Nanobody substitutions against a CGNR zinc finger protein

An arginine on one of the target's helices sits amid the binding site, with a tryptophan and several acidic side chains nearby. The target is a zinc finger CGNR domain-containing protein from Hyphomicrobiales, and the binder is a nanobody. All structures and outcomes here are model predictions, untested by experiment.

Target sequence: MADETSAKHRAPRRRDWRFLFRSDSLALNFTATVAGPRPRPDGKDRLSEPALLDRWFCEAQLPPLAHEVSERGLEKAKALRESIFRVAVSGLKTTTVSPDDVEHINSAARAGVAPLRLGPDGQSAIPPDESTLDELLGLIARDAIDVFSGPYRDRIRKCGSPKCQVLFVDRSRAGNRRWCAMSPCGDQASARAYRKRKKATVQEQL

Starting binder: QVQLQESGGGLVQAGGSLRLSCAASGSTSSIELMGWYRQAPGKQREFVAISGKKRPSYAGSVKGRFTISRDNAKNTVYLQMNSLEPEDTAVYYCNVLHNGEDYWGQGTQVTVSA

Backbone model:
Amino acid sequence: MADETSAKHRAPRRRDWRFLFRSDSLALNFTATVAGPRPRPDGKDRLSEPALLDRWFCEAQLPPLAHEVSERGLEKAKALRESIFRVAVSGLKTTTVSPDDVEHINSAARAGVAPLRLGPDGQSAIPPDESTLDELLGLIARDAIDVFSGPYRDRIRKCGSPKCQVLFVDRSRAGNRRWCAMSPCGDQASARAYRKRKKATVQEQL
Amino acid sequence: QVQLQESGGGLVQAGGSLRLSCAASGSTSSIELMGWYRQAPGKQREFVAISGKKRPSYAGSVKGRFTISRDNAKNTVYLQMNSLEPEDTAVYYCNVLHNGEDYWGQGTQVTVSA
């Protein structure tokens, strides 16, 4: 990351302000809207304004919202996000899941269901022209239920990069995926491991 | 590929106004979002405003003072900034979302003197 003095008058890099979609799950992509280490609340929440939730839905390729997201709507969305995150982490740590978080996910899954439509060729779905916030949060909650109860439930991983911490579903054949993406997370981890080995070698020579 | 060119920045006294422009060129059919972000020295980039398919949206700190608009025929987005305060001083970046990809301008400096 460039320091603050070197960033003046520079164009932002492509990754400087991006939502991440590296989790192989709509619901886990939603939890990635908090950047960086997470059990502590010092991660950066990329959903800092209601308009950014609207933008996240657009980047997630979901139908446009019918109405502006209110501050209360943003808080509702963030609360669901955190319930999904806590349930995912409970699975990682083999710890007791919160019944309140489970009920929150189930309630969101019930609260909004957009009708599905089949196209005239009989082979495609017609997306709705617009959706309510409850319908989009419902899609996210149902994706969480599918992931947590499905064949990959034991393959929810936390990215191996200390600065990243994104949760993802490892759908690889070998079941040994360590990073949410090779670039940058895998590459940074390899560079860090190299520097650590080099530092240890120098200390042995002193 | 989309290329962006911002203009309209400059120096203004507190209480004054500026209008920023950002023209998009290249493969610009069906642009999903156009918007503005800003970055002050020593701070992280922050959201300012977007013009989506149905409605504009604003950061709380600028709502009521700034107005985003777009001219789809010219693929241009504007930011009218009124009642400027020194804390609005930043490099302002145009952003376009097109086919799921973010595109960013080079930035234009806005400086608000007390």
């Amino acid at each position: 990351m460039a320091d603050e003095t070197s960033a003046k008058h520079r164009a932002p890099r492509r990754r400087d302000w991006r939502f991440l979609f590296r989790s192989d799950s709509l619901a886990l992509n939603f939890t990635a809207t908090v950047a960086g280490p997470r059990p502590r609340p010092d991660g950066k929440d990329r959903l800092s304004e209601p308009a950014l939730l609207d933008r996240w839905f657009c980047e997630a390729q979901l139908p446009p919202l019918a109405h502006e997201v209110s501050e209360r709507g943003l808080e509702k969305a963030k609360a669901l996000r955190e319930s999904i995150f806590r349930v995912a982490v409970s699975g990682l740590k083999t710890t007791t899941v919160s019944p309140d978080d489970v009920e929150h996910i189930n309630s969101a899954a019930r609260a909004g269901v957009a009708p599905l439509r089949l196209g005239p060729d009989g082979q495609s779905a017609i997306p709705p022209d617009e959706s309510t916030l409850d319908e989009l949060l419902g899609l996210i909650a149902r994706d969480a239920i599918d992931v947590f109860s499905g064949p990959y439930r034991d393959r929810i991983r936390k990215c191996g990069s200390p600065k990243c911490q994104v949760l993802f579903v490892d759908r690889s054949r070998a079941g040994n995926r360590r990073w949410c993406a090779m670039s940058p997370c895998g590459d940074q981890a390899s560079a860090r491991a190299y520097r650590k080995r080099k530092k240890a070698t120098v200390q042995e020579q002193l | 590929q989309v290329q962006l060119q911002e203009s309209g920045g400059g120096l203004v006294q507190a209480g004054g106004s500026l209008r920023l422009s950002c023209a998009a060129s290249g493969s610009t059919s069906s642009i999903e979002l156009m918007g503005w972000y800003r970055q002050a020295p020593g701070k992280q980039r922050e959201f300012v405003a977007i013009s989506g398919k149905k409605r504009p949206s604003y950061a709380g700190s600028v709502k009521g003072r700034f107005t985003i608009s777009r001219d789809n025929a010219k693929n241009t987005v504007y930011l009218q900034m009124n009642s400027l305060e020194p804390e609005d001083t930043a490099v302002y970046y145009c952003n376009v979302l097109h086919n799921g990809e973010d595109y960013w301008g080079q930035g234009t400096q806005v400086t608000v003197s007390a």

Numbering runs sequentially along each chain, without an antibody scheme. The central arginine is target Arg55; the binder has its own Arg55, in CDR2. Each candidate is built on and compared with the incumbent, the best design so far.

Carrying Leu33 to Ile, Arg55 to Lys and Asp102 to Thr, the modelled complex appears less stable than the starting design. In the incumbent, Leu33 of CDR1 rests on target Arg55 and Cys58, binder Arg55 hydrogen-bonds to the target backbone at Leu65 and Ala66, and Asp102 of CDR3 forms a salt bridge with target Arg55. The candidate has no reliable placement, and the blame cannot be divided.

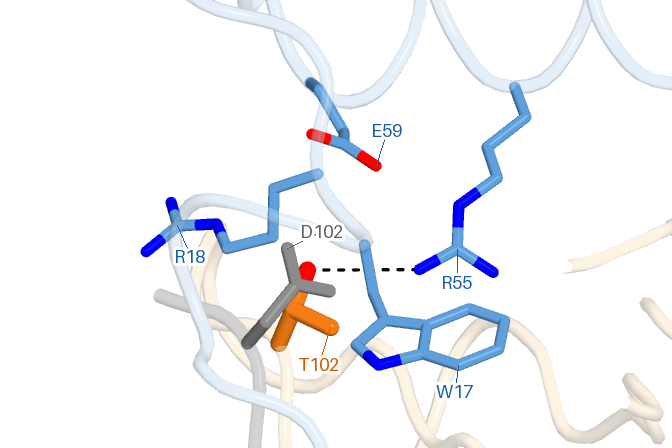
Asp102 to Thr near target Arg55 and Glu59, with the old side chain gray, the new one orange and target residues blue. These views use one predicted model apiece and draw its polar contacts as dashes; some don't hold up in repeat predictions, and the text doesn't count them.

Together, Leu33 to Ile, Ser57 to Asp and Glu101 to Asp push predicted binding downward. Besides Leu33, they alter CDR2's Ser57, which lies against target Ala51, and CDR3's Glu101, which pairs with target Arg14. The binding geometry is uncertain, leaving the cause open.

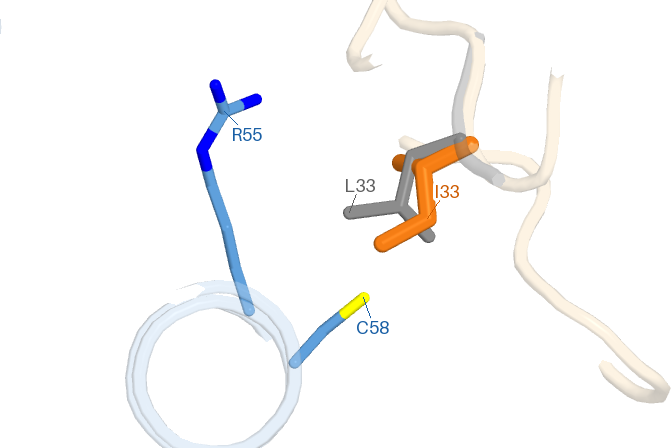
Leu33 to Ile, laid onto the earlier pose, beside target Arg55 and Cys58.

The binder next takes Arg55 to Gly, Leu97 to Met and Gly100 to Ile. The predicted outcome is a decline. In CDR3, Leu97 originally covers target Cys58 and Glu59, while Gly100 only grazes target Arg18. Glycine cannot supply binder Arg55's side-chain hydrogen bonds, a possible cost, but no dependable pose is available to check.

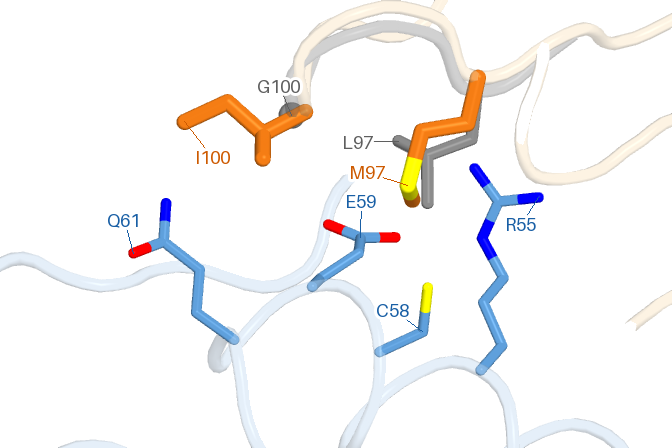
Leu97 to Met and Gly100 to Ile, laid onto the earlier pose, near target Cys58 and Glu59.

With Asp102 to Lys alone, the computed complex looks less stable than the incumbent. Lysine could complement nearby target Glu59, but it puts a positive charge where aspartate paired with target Arg55. Although the new placement is unresolved, the result suggests that the arginine matters more.

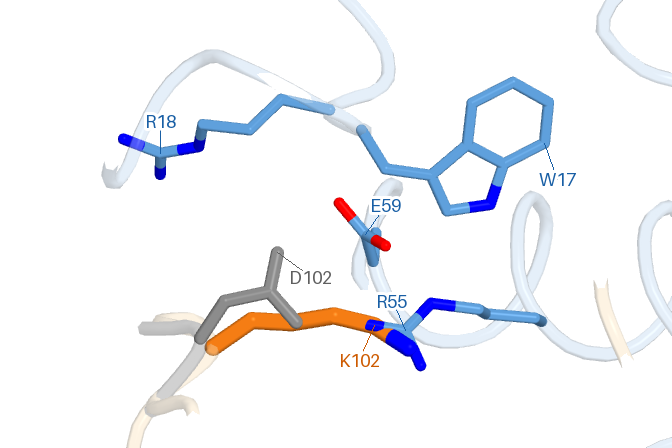
Asp102 to Lys, laid onto the earlier pose, near target Arg55 and Glu59.

Asn95 to Trp lowers predicted binding. This CDR3 asparagine hydrogen-bonds to target Arg55. A bulky indole probably removes that bond and crowds the site, though the modelled arrangement is too uncertain to show it.

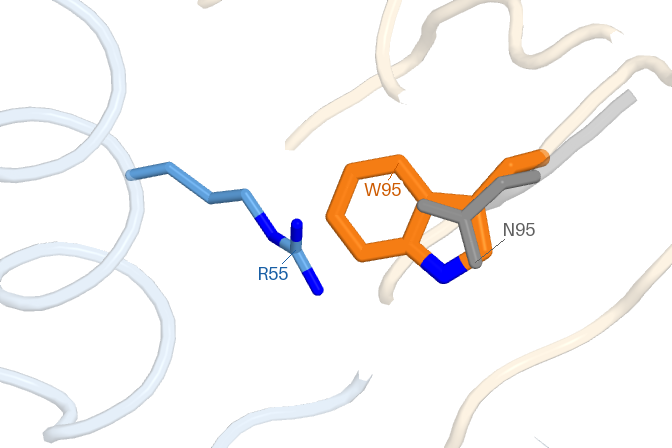
Asn95 to Trp beside target Arg55.

The next candidate combines Leu33 to Tyr, Ala59 to Leu and Leu97 to Met, and predicted binding declines. Both leucines lying on target Cys58 are replaced, and CDR2's Ala59, which brushes target Glu49, grows larger. Crowding is plausible, but without a trustworthy pose no single substitution can be faulted.

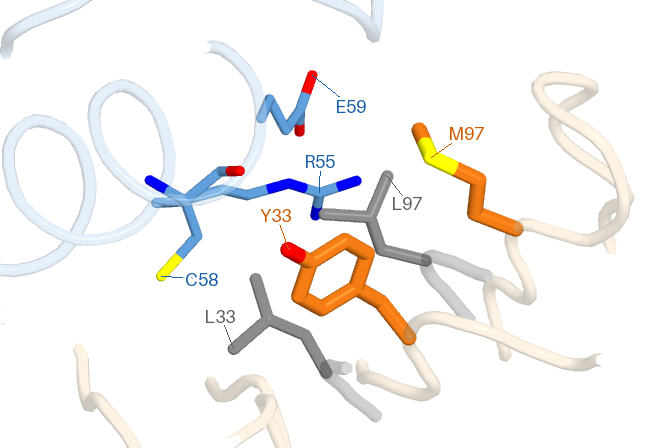
Leu33 to Tyr and Leu97 to Met near target Arg55, Cys58 and Glu59.

Carrying Asp102 to Glu, the modelled complex appears more stable than the incumbent. Glutamate keeps the salt bridge to target Arg55 and remains close to the like charge of target Glu59. Elsewhere, binder Ile50 gains packing on target Arg55, and binder Lys54 on target Pro64. The longer side chain may let the surfaces settle together. This candidate becomes the incumbent.

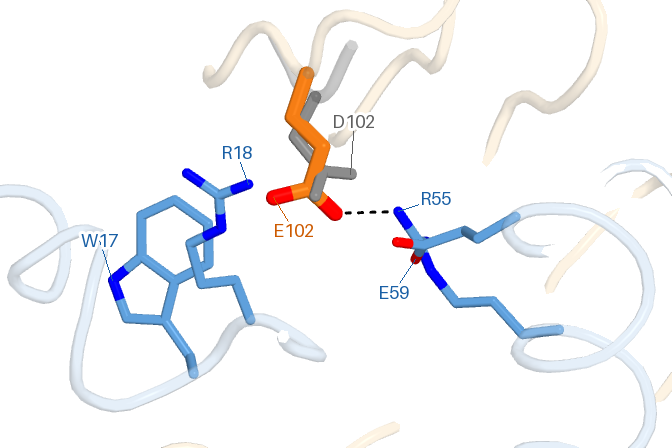
Asp102 to Glu among target Trp17, Arg18, Arg55 and Glu59.

Ser57 to Gln pushes predicted binding downward. Serine fits against target Ala51, and glutamine may be too long for that space. The candidate lacks a convincing pose, so this remains an inference.

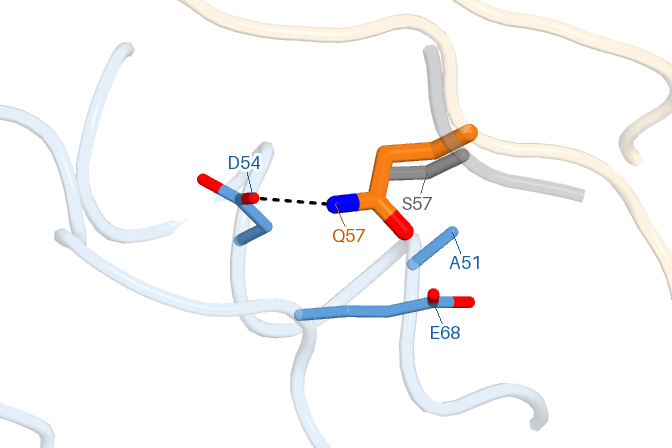
Ser57 to Gln near target Ala51, Asp54 and Glu68.

A substitution is made in CDR2, Gly52 to Leu. The predicted outcome is a large improvement. Glycine has no persistent target contact, whereas leucine lies against target Asp54. It probably fills an empty space, since even a charged residue offers carbon atoms to pack against. Leu52 is carried forward.

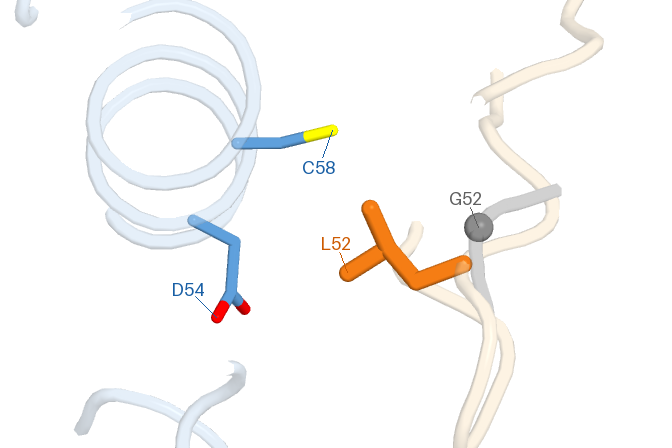
Gly52 to Leu beside target Asp54 and Cys58.

With Arg55 to Ser, Ala59 to Lys and Asn95 to Tyr, the computed complex appears far less stable. In the incumbent, binder Arg55 now bridges to target Asp54 and bonds to the backbone of target His67, Asn95 bonds to target Arg55, and Ala59 skims target Glu49. Losing those polar links could explain the drop, but the substitutions are confounded and the new pose is unreliable.

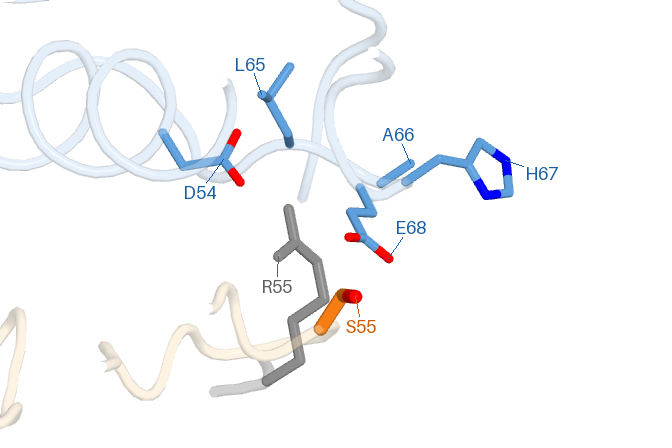
Arg55 to Ser near target Asp54, Leu65 and His67.

Together, Ser30 to Asn, Glu32 to Gln and Pro56 to Gly push predicted binding upward. Positions 30 in CDR1 and 56 in CDR2 have no steady contact before or after, and position 32 trades a faint touch on target Cys58 for one on Gln61. Binder Ile50 and Ser57 gain packing on target Asp54, while binder Lys54 leaves target Pro64. An indirect loop adjustment seems likely, with no substitution individually credited. All three join the incumbent.

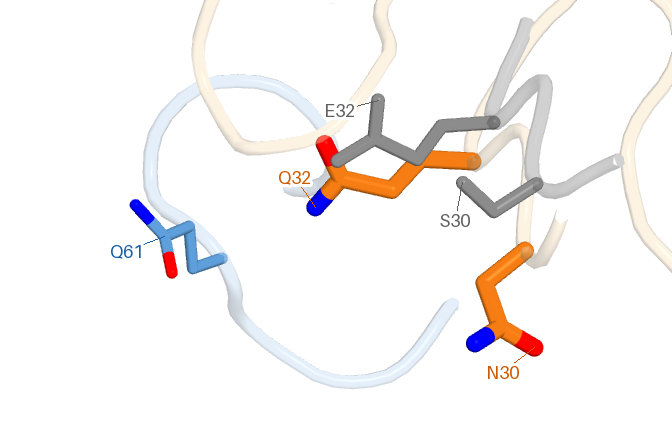
Glu32 to Gln and Ser30 to Asn, with target Gln61.

The binder then takes Ser57 to Glu, and predicted binding declines. Serine hydrogen-bonds to target Asp54. Glutamate touches target Ala51, Asp54 and Glu68, but gives up that bond and brings like charges together. Binder Ile50 also loses its packing on target Asp54, and binder Glu102 a salt bridge to target Arg18. Given the glutamine result, size may matter alongside charge.

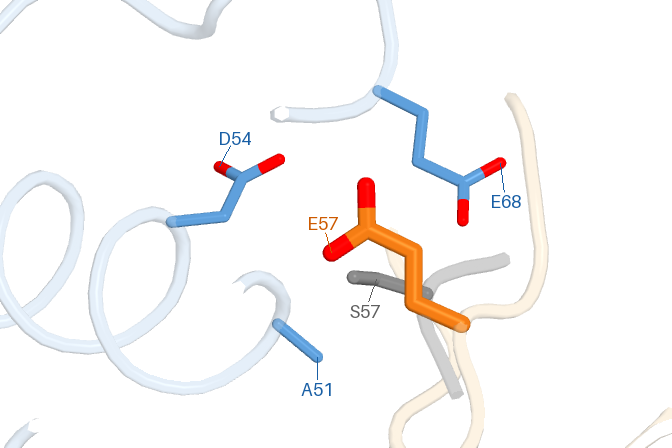
Ser57 to Glu among target Ala51, Asp54 and Glu68.

Carrying Glu102 to Asp, the modelled complex appears about as stable as the incumbent. Aspartate keeps the bridge to target Arg55, loses the one to Arg18 and packs on target Trp17, while binder Lys53 gains a bridge to target Asp129. These changes may offset each other, and glutamate's earlier advantage seems to depend on its surroundings. Glu102 stays.

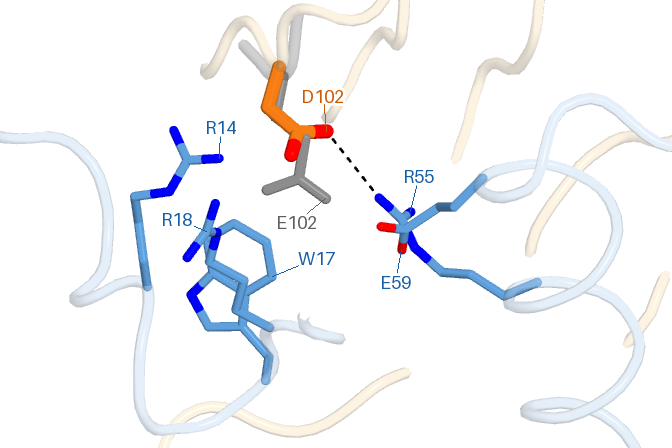
Glu102 to Asp near target Trp17, Arg18 and Arg55.

Lys54 to His, Arg55 to Asn and Glu102 to Trp together send predicted binding sharply downward. The old residues form salt bridges with target Glu130, Asp54, and Arg18 and Arg55, respectively. The binder shifts, with His54 bonding to target Asp24, Asn55 to target Asp143 and Trp102 to the backbone of target Pro128. Binder Leu33 and Ile50 leave target Arg55. The new bonds apparently cannot replace the lost charge pairs and packing.

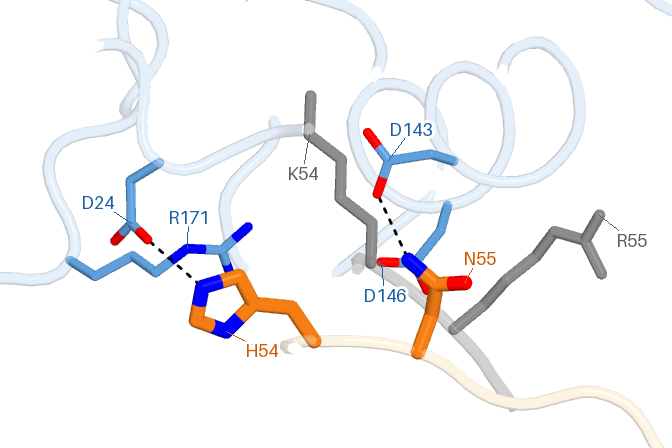
Arg55 to Asn and Lys54 to His, with the old binder laid onto the new pose, near target Asp24, Asp143, Asp146 and Arg171.

The binder receives Arg55 to Lys, Asn95 to Ala and Tyr103 to Trp. The predicted outcome is a large decline. Lysine keeps the links to target Asp54 and Leu65 but loses His67, alanine cannot bond to target Arg55, and CDR3's position 103 loses its faint touch on target Ala7. The pose moves, adding some packing but breaking binder Lys54's bridge to target Glu130. Keeping the positive charge at position 55 is not enough in this combination.

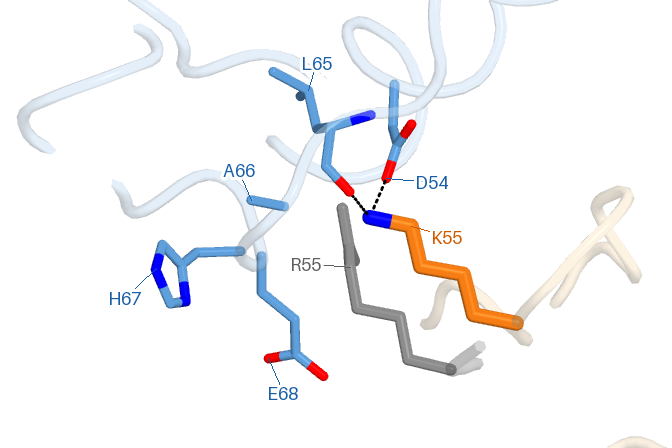
Arg55 to Lys near target Asp54, Leu65 and His67.

With Glu101 to Asp, the computed complex looks about as stable as the incumbent. Glutamate, now paired with target Lys8, gives way to a shorter side chain with no lasting contact, while binder Lys53 gains a bridge to target Asp129. The Lys8 pairing seems dispensable or compensated. The incumbent stays.

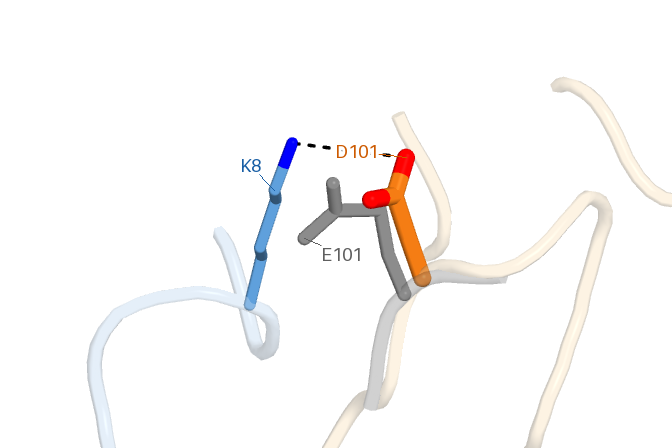
Glu101 to Asp near target Lys8.

The best design carries Ser30 to Asn, Glu32 to Gln, Gly52 to Leu, Pro56 to Gly and Asp102 to Glu. It is predicted to bind far better than the start, with a confidently modelled interface.

Final binder: QVQLQESGGGLVQAGGSLRLSCAASGSTSNIQLMGWYRQAPGKQREFVAISLKKRGSYAGSVKGRFTISRDNAKNTVYLQMNSLEPEDTAVYYCNVLHNGEEYWGQGTQVTVSA

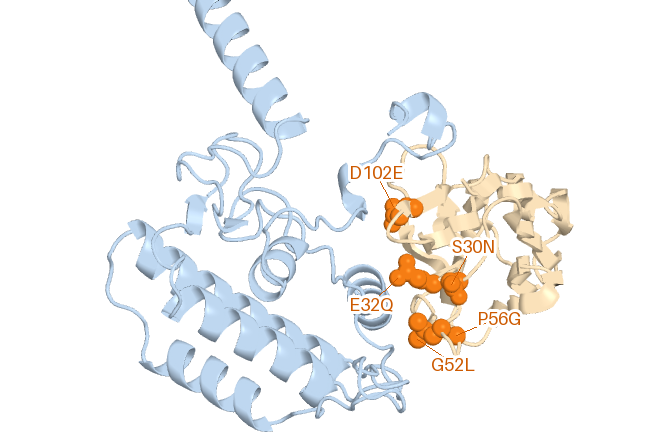
The final complex, with the target pale blue, the binder pale orange and side chains that differ from the start as orange spheres.

The predictions favor a binder that grips the adjacent target residues Asp54 and Arg55. Target Arg55 suits an acid at binder position 102, hydrogen bonds from Asn95 and Tyr37, and packing from Leu33 and Ile50. Target Asp54 suits leucine at 52, the clearest single gain, along with a small hydrogen-bonding serine at 57 and arginine at 55, though that arginine is never replaced alone. Around this core, binder Lys54 and Lys63 pair with target Glu130 and Glu68, and the framework's Arg45, Phe47 and Trp104 cover target Pro12, Trp17, Ala51 and Leu52.

The predictions disfavor lysine at 102, a bulky aromatic at 95, longer or acidic side chains at 57, and removing several salt bridges at once. They tolerate either acid at 101 and, in the improved design, at 102.